Fitting two helices to a CHRD domain

A strand surface made largely of alanine, valine and leucine, bordered by arginines and polar loops, poses a double problem: a binder must cover nonpolar side chains while accommodating the polar groups beside them. Here the target is a CHRD domain-containing protein from Thermaceae, and the binder is a 75-residue minibinder. All structures and binding outcomes below are computed predictions, with no assay behind them.

Target sequence: MKRRSVIRGLGLAGLGLAGMGQAQSTPGHAIVLSGGEIVPTAVDTPALAVVRVETDGRVLHIRGAVANLSGAFRDYTRDPVDDPALNARLTSAIHLHRGPKGQNGPLLQALKAVYGPDGRSATFVDRLELSPEDQARLRQGELYFDIHTALFRAGEIRGQILL

Starting binder: NRLPAELMTPEQKAAQRRMNEVNLIYLPRLDKMLPGIEADAKKAPTEEGKGFYREAKSLVELVKAQLMASIAAVQ

The two are predicted to dock like this:
Amino acid sequence: MKRRSVIRGLGLAGLGLAGMGQAQSTPGHAIVLSGGEIVPTAVDTPALAVVRVETDGRVLHIRGAVANLSGAFRDYTRDPVDDPALNARLTSAIHLHRGPKGQNGPLLQALKAVYGPDGRSATFVDRLELSPEDQARLRQGELYFDIHTALFRAGEIRGQILL
Amino acid sequence: NRLPAELMTPEQKAAQRRMNEVNLIYLPRLDKMLPGIEADAKKAPTEEGKGFYREAKSLVELVKAQLMASIAAVQ
Repeated sequence: MKRRSVIRGLGLAGLGLAGMGQAQSTPGHAIVLSGGEIVPTAVDTPALAVVRVETDGRVLHIRGAVANLSGAFRDYTRDPVDDPALNARLTSAIHLHRGPKGQNGPLLQALKAVYGPDGRSATFVDRLELSPEDQARLRQGELYFDIHTALFRAGEIRGQILL
Repeated sequence: NRLPAELMTPEQKAAQRRMNEVNLIYLPRLDKMLPGIEADAKKAPTEEGKGFYREAKSLVELVKAQLMASIAAVQ
């Protein structure tokens, strides 16, 4: 019995199966965000984020964590962007943007995040349905995550989604 | 590409090897993160704080495992 109700860590002897809680482990795409990916000038930071993306090409399911940020996340209520309509959409400092590697681009979505007790870490979980144009961007590696801090307002760490 | 190597075209294997050059740079840095996260989990004064750091650790370990699997897939 290959993947049917396989008990973690051990194989199953063949037997009739009853419905049970499913293993929800779907292979995802791993992305690392780092200061080396920030443009036009890379950021020297020990911070890293890990992101797992699960997708059928239309819907993104996003889960990630970041640690060792240089300091506080950018607070758009105290440090807004000049565009009030855009600023209202910046509900966290953890973002998904449109743009190819090596170029900055517009916000697609600010991600739902829980900021850690140390003020230099977070976990984030979100989902979104992509427009047809953004589905094409996803296939071409033209969507990226970044994270903004008070010291690096334009972004401290970044990484493209590569399927 | 997360396909097993026997299902990859030569072009897919080459792309995965290029990605693996970057993944190999990230693996030791991910390992360097883990002790700090684990210490923070132990020190956190509340169950919510402990849970936060445990989840962060789990995600780092999951991504590390996926990067390692991607490297192994084209050996």

Initially, the binder's first helix lies against target Val32, Ser34 and Leu48, while its second runs from target Pro117 across Ala65 and Val50 to Ala30. Each trial edits the parent, meaning the best design so far.

Would you call Arg2 to Tyr with Ile37 to Trp a gain or a loss? Seemingly a large loss in predicted binding. In the binder's opening loop, Arg2 grazes target His29, whereas tyrosine finds no lasting partner. On the first helix, Trp37 meets target Ala67 as isoleucine did, but the binder moves and its Met33 loses that alanine, perhaps crowded out.

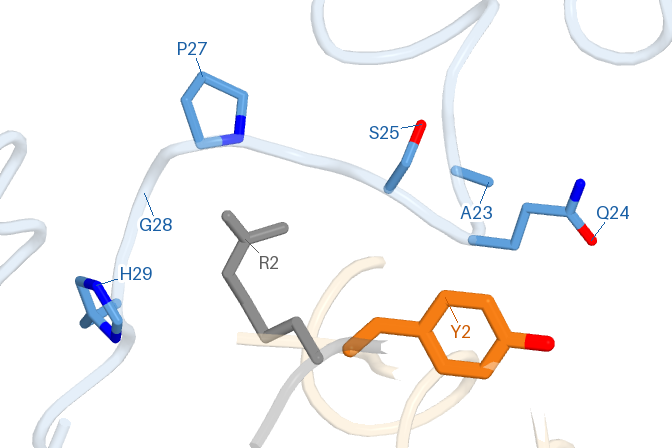
Arg2 to Tyr near target Gly28 and His29, with the old side chain gray, the new one orange and target residues blue. Dashes in these pictures mark polar contacts in a single prediction; a bond that most other predictions lack is treated as absent in the text.

How would you rate Leu59 to Glu, Val60 to Arg and Leu62 to Tyr? They hurt predicted binding badly, leaving no reliable placement. The original second-helix residues cover target Arg63 through Ala65, Val50 and Arg52, respectively. Burying new charges there is plausibly costly, though no edit is isolated.

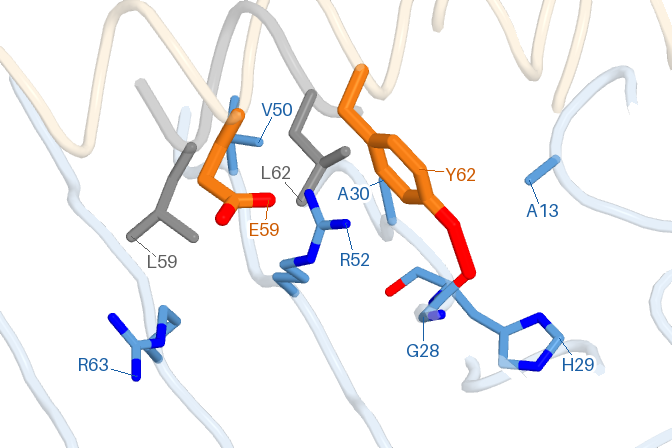
Leu59 to Glu and Leu62 to Tyr, with target Val50, Arg52 and Arg63.

Quick check on Arg29 to Ser with Leu67 to Asp: gain, loss or wash? A large predicted loss, again without a trustworthy arrangement. The parent's Arg29 hydrogen-bonds to the target's Thr45 backbone and leans on Leu48, a reach serine lacks. Aspartate may also sit poorly near target Ala30 and Val32, which leucine brushes.

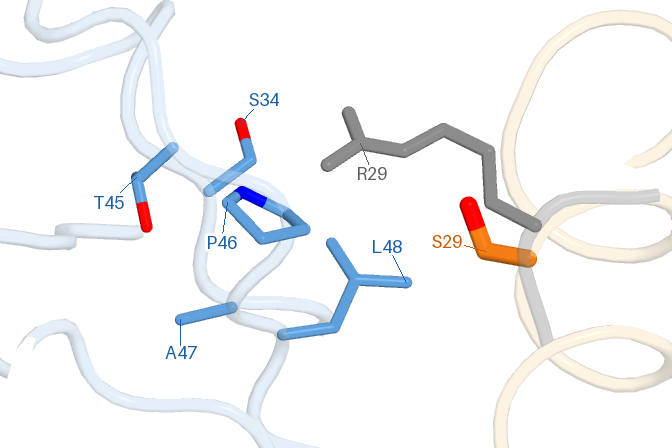
Arg29 to Ser, laid onto the parent's pose, near target Thr45 and Leu48.

Is binding preserved with Met19 to Glu and Ala56 to Met? Preserved and improved, by prediction. Ala56 on the second helix hardly reaches the target, while methionine settles against its Ala65, Ala67 and Ser121, plausibly filling a gap. Glu19 gives up methionine's faint touch on target Leu162, and the repositioned binder's Arg29 gains a bond to the target's Ala47 backbone. Both edits carry forward.

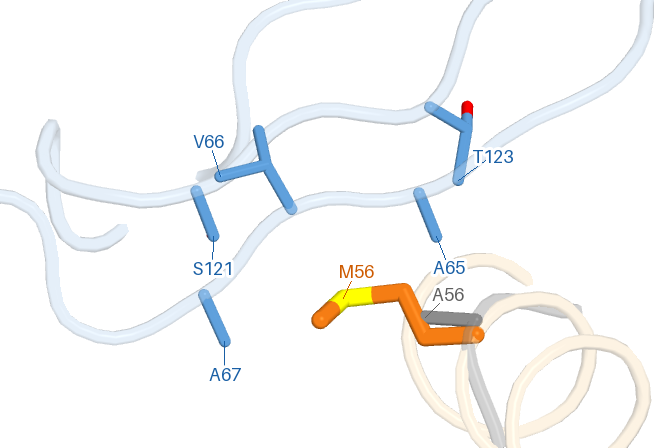
Ala56 to Met, with target Ala65, Ala67 and Ser121.

In your view, is Tyr26 to Phe with Leu59 to Trp a gain or a loss? Seemingly a heavy loss of modelled affinity. On the first helix, phenylalanine keeps tyrosine's contacts with target Val32, Ser34 and Leu48 but lacks the hydroxyl that bonds to Ser34. Trp59 adds target Arg52 and a bond to the Val50 backbone, yet the binder's Met56 slips off target Ala67. The missing hydroxyl or the added bulk could be responsible.

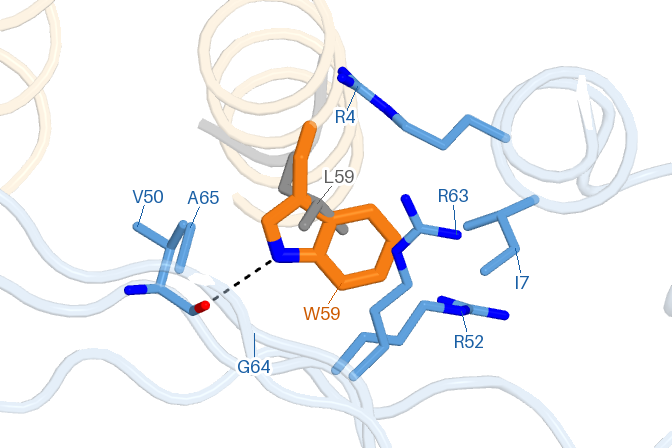
Leu59 to Trp, with target Val50, Arg52 and Arg63.

Do Val63 to Phe and Gln66 to Asn help, hurt or do neither? They help predicted binding. Valine touches target Ala30 and Val50, and the ring extends that cover to Ile31 and Val32, suiting this nonpolar patch. Asn66 surrenders glutamine's hydrogen bonds to target Gly28 and Arg52, while the binder shifts and its Glu19 engages target His29 and Ala30. Both edits join the parent.

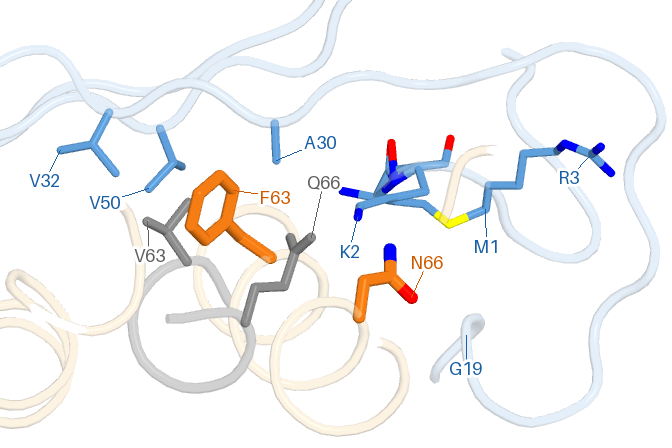
Val63 to Phe and Gln66 to Asn, with target Ala30, Val32 and Val50.

Gain, loss or wash for Asn1 to Gln with Asn23 to Asp? A large computed loss. Either residue at the binder's tip only skims the target. Asn23, on the first helix, hydrogen-bonds to the target's Ala30 backbone, and aspartate drops that bond, possibly because its side chain cannot donate one. The binder's Glu19 also loses target His29 and Ala30.

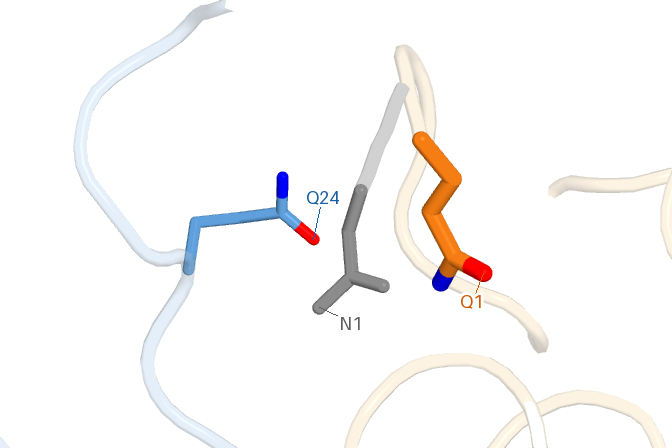
Asn1 to Gln near target Gln24, with the old binder laid onto the new pose.

Does binding survive Tyr26 to Asp with Ala69 to Leu? No, it is predicted to fall sharply. Aspartate retains target Val32 but loses Ser34 and Leu48, suggesting that a short, charged group cannot replace the ring. Binder position 69 makes no lasting contact either way, and Glu19 again disengages.

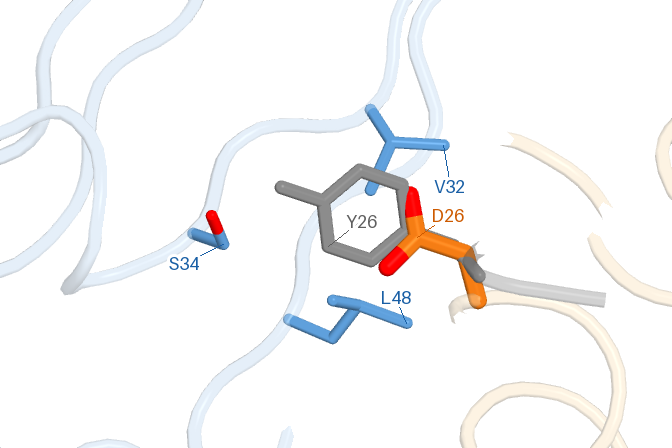
Tyr26 to Asp, with target Val32, Ser34 and Leu48.

Would you expect a gain or a loss from Tyr26 to Met with Ser70 to Asp? Seemingly a large loss in modelled binding. Methionine also keeps only target Val32, so nonpolar character alone appears insufficient. Binder position 70 stays clear of the target before and after, while Glu19 loses its hold.

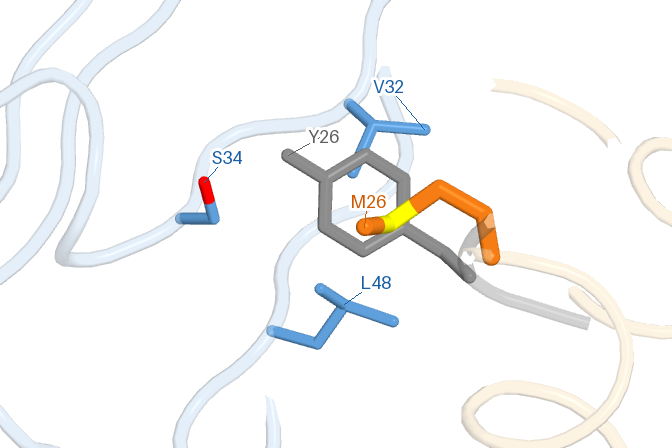
Tyr26 to Met, with target Val32, Ser34 and Leu48.

How do you rate Asn1 to Gln, Ile25 to Lys and Glu55 to Tyr? They help, according to the prediction. Gln1 now lies along the target's Ser25, Thr26 and Gly28, making backbone hydrogen bonds. Tyr55 trades glutamate's salt bridge with target Arg63 for a hydrogen bond and still touches Thr123. Binder position 25 has no steady partner either way. Gln1 also appeared in an earlier loss, so its effect may depend on context. All three edits carry forward.

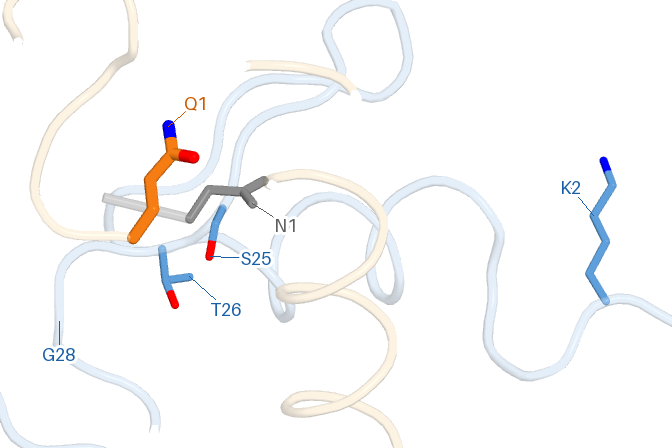
Asn1 to Gln, with target Ser25, Thr26 and Gly28.

Quick check on Arg2 to Ser, Tyr26 to Leu and Asn66 to Gln: gain, loss or wash? A steep predicted loss. Serine abandons arginine's contact with target His29 and its bond to the Leu162 backbone, and leucine loses target Ser34 and Leu48. Gln66 exchanges the parent's hydrogen bond to target Thr26 for one to Arg52. With so much disturbed, the cause is unclear.

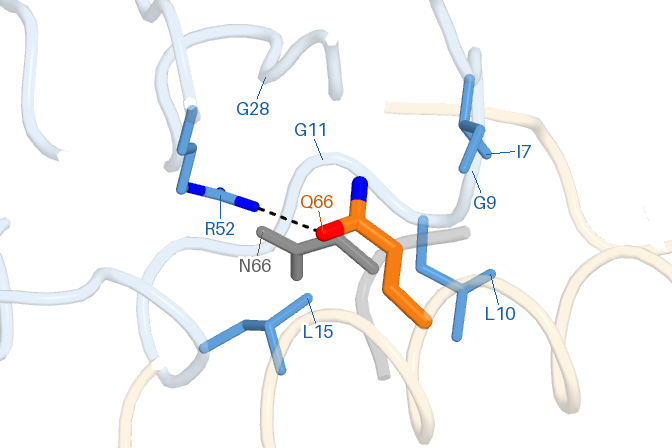
Asn66 to Gln, with target Gly9, Gly28 and Arg52.

Is binding preserved with Arg29 to Trp and Leu62 to Tyr? No, the modelled affinity is reduced. Tryptophan rests on target Pro46 and Leu48 but forfeits arginine's bonds to the Thr45 and Ala47 backbone. Where leucine only grazes target Arg52, Tyr62 presses against it and bonds to the backbone of Ala23 and Gln24. These additions apparently fail to compensate.

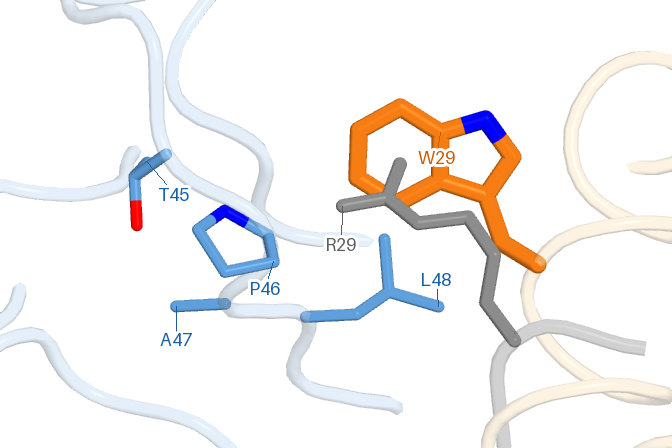
Arg29 to Trp, with target Thr45, Pro46, Ala47 and Leu48.

Would you judge Tyr26 to Phe, Tyr53 to Phe and Asn66 to Leu a gain or a loss? Seemingly a large loss, as computed. Both rings keep their neighbours, but hydrogen bonds vanish: binder 26 to target Ser34, binder 53 to the target's Asp118 backbone, and binder 66 to target Thr26. Leu66 lies against target Arg52 instead. These polar links probably matter, though their shares are unknown.

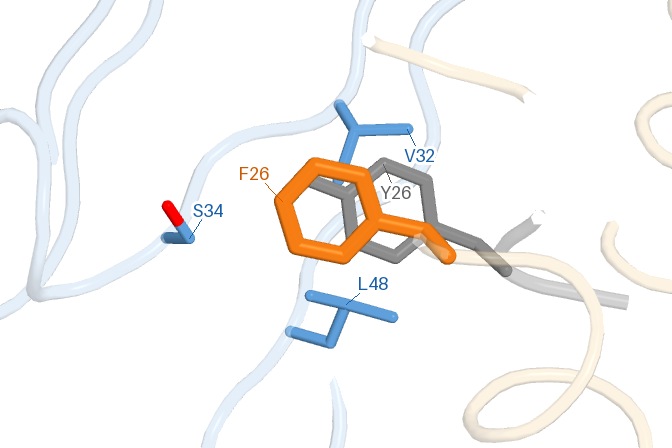
Tyr26 to Phe, with target Val32, Ser34 and Leu48.

Do Arg2 to Ser and Tyr26 to Leu, on their own, help, hurt or do neither? They hurt predicted binding greatly, so the earlier loss with this pair does not require the edit at 66. Ser2 makes a backbone bond to target His29 but misses Leu162, and Leu26 again holds only target Val32. The binder's Asn23 also loses its bond to target Ala30.

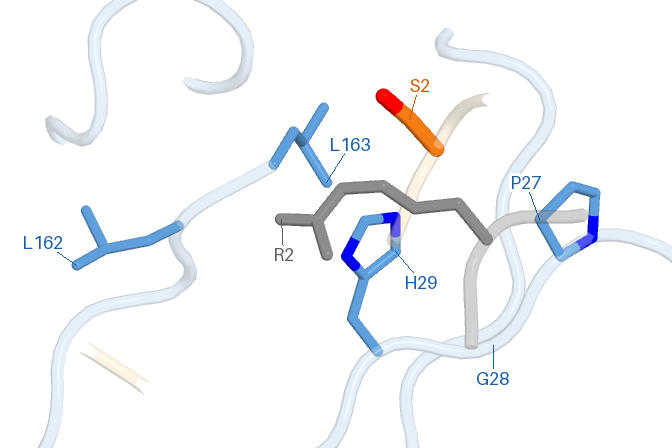
Arg2 to Ser, with target His29 and Leu162.

Gain, loss or wash for Gln1 to Asn with Ser70 to Gln? A large predicted loss. Asn1 lets go of the hydrogen bonds to the target's Ser25 to Gly28 loop, while Gln70, like serine, only brushes the target. Those bonds use the binder's backbone, so any side-chain effect on them is probably indirect.

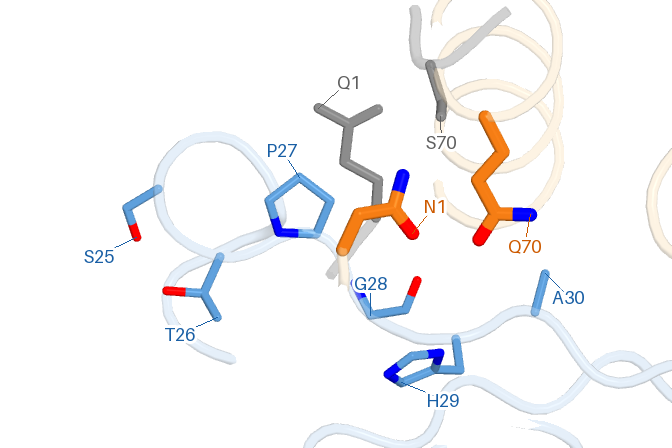
Gln1 to Asn and Ser70 to Gln, with target Ser25, Thr26, Gly28 and Ala30.

Is binding retained with Gln1 to Arg, Pro4 to Val and Phe63 to Leu? No, it is predicted to drop steeply. Arg1 leaves the target loop, and Val4 loses proline's light touch on target Gln24. Leu63 keeps target Val50 and gains Arg52 but uncovers Ala30, Ile31 and Val32, suggesting that it cannot span the patch as the ring does.

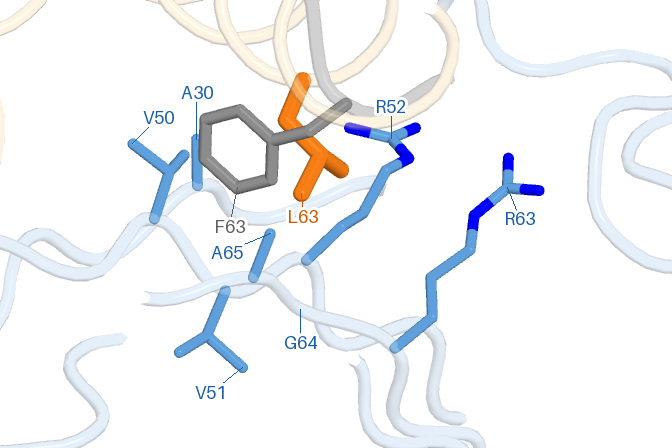
Phe63 to Leu, with target Ala30, Val50 and Arg52.

Is Leu59 to Phe with Phe63 to Gly and Ala73 to Val a gain or a loss, in your view? Seemingly a major loss of predicted affinity. Phe59 moves toward target Val50 and Arg52, leaving Ala65 and Thr123, while Gly63 scarcely reaches the patch the ring covered. Val73 loses a marginal contact with target Ala23. A ring at 59 apparently cannot stand in for one at 63.

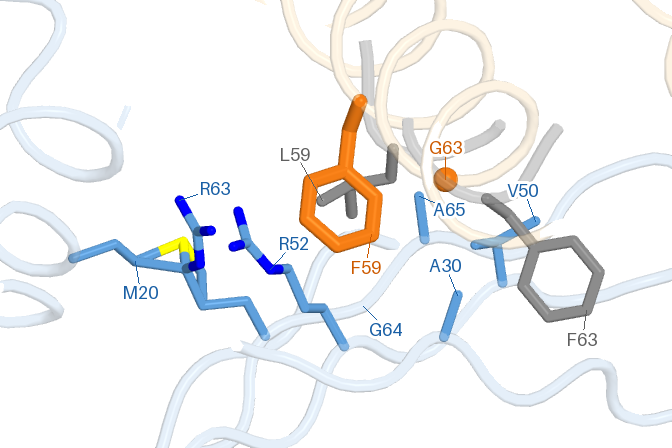
Leu59 to Phe and Phe63 to Gly near target Ala30, Val50 and Arg52, with the old binder laid onto the new pose.

How would you rate Val60 to Tyr with Leu62 to Val? About neutral for predicted binding, and the parent stays. Where valine just skims target Val50, Tyr60 covers it and Ala65 through Ala67, bonding to the backbone of Leu48 and Ala67. Val62 loses a slight touch on target Arg52, and the binder's Arg29 releases target Ala47. Gains and losses may cancel.

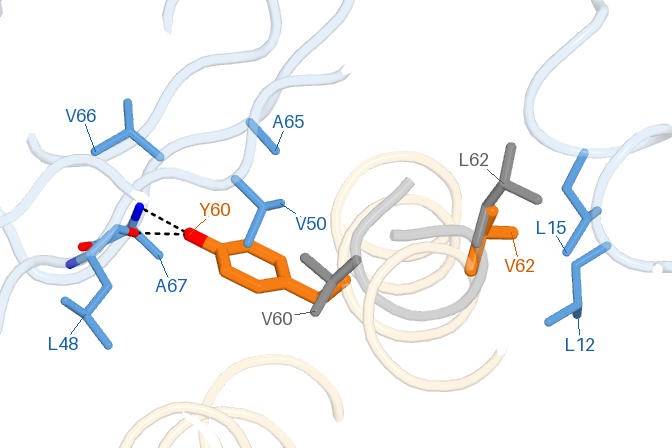
Val60 to Tyr and Leu62 to Val, with target Leu48, Val50 and Ala67.

The best design is therefore the one from the tenth trial, combining Asn1 to Gln, Met19 to Glu, Ile25 to Lys, Glu55 to Tyr, Ala56 to Met, Val63 to Phe and Gln66 to Asn. It is predicted to bind far better than the start, with a confidently modelled interface.

Final binder: QRLPAELMTPEQKAAQRRENEVNLKYLPRLDKMLPGIEADAKKAPTEEGKGFYRYMKSLVELFKANLMASIAAVQ

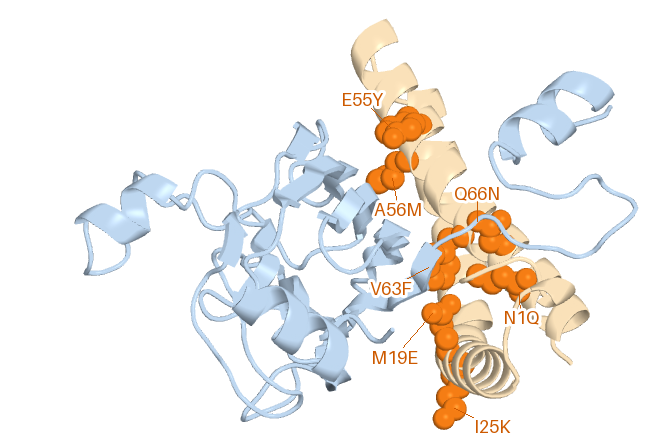
The final complex, with the target pale blue, the binder pale orange and side chains that differ from the start as orange spheres.

Because every trial combines edits, preferences at single positions remain inferences. Over the target's strands, the predictions favor nonpolar side chains of matching size: binder Phe63 across target Ala30 to Val32 and Val50, Met56 against Ala67, and Leu59 over Ala65. Binder Phe52, never edited, covers target Val114 to Pro117. Tyrosine is favored at binder 26, where it supplies both a ring for target Val32 and Leu48 and a hydroxyl for Ser34.

Around that core, the predictions favor hydrogen-bonding residues: binder Arg29 for the target's Thr45 and Ala47 backbone, Glu19 and Asn23 for Ala30, Gln1 and Asn66 for the loop around Thr26, Arg2 for Leu162, Tyr53 for Asp118 and Tyr55 for Arg63. They disfavor replacing Tyr26, shrinking Phe63, putting bulk or charge at binder 59, and trading these peripheral hydrogen bonds for nonpolar contact alone.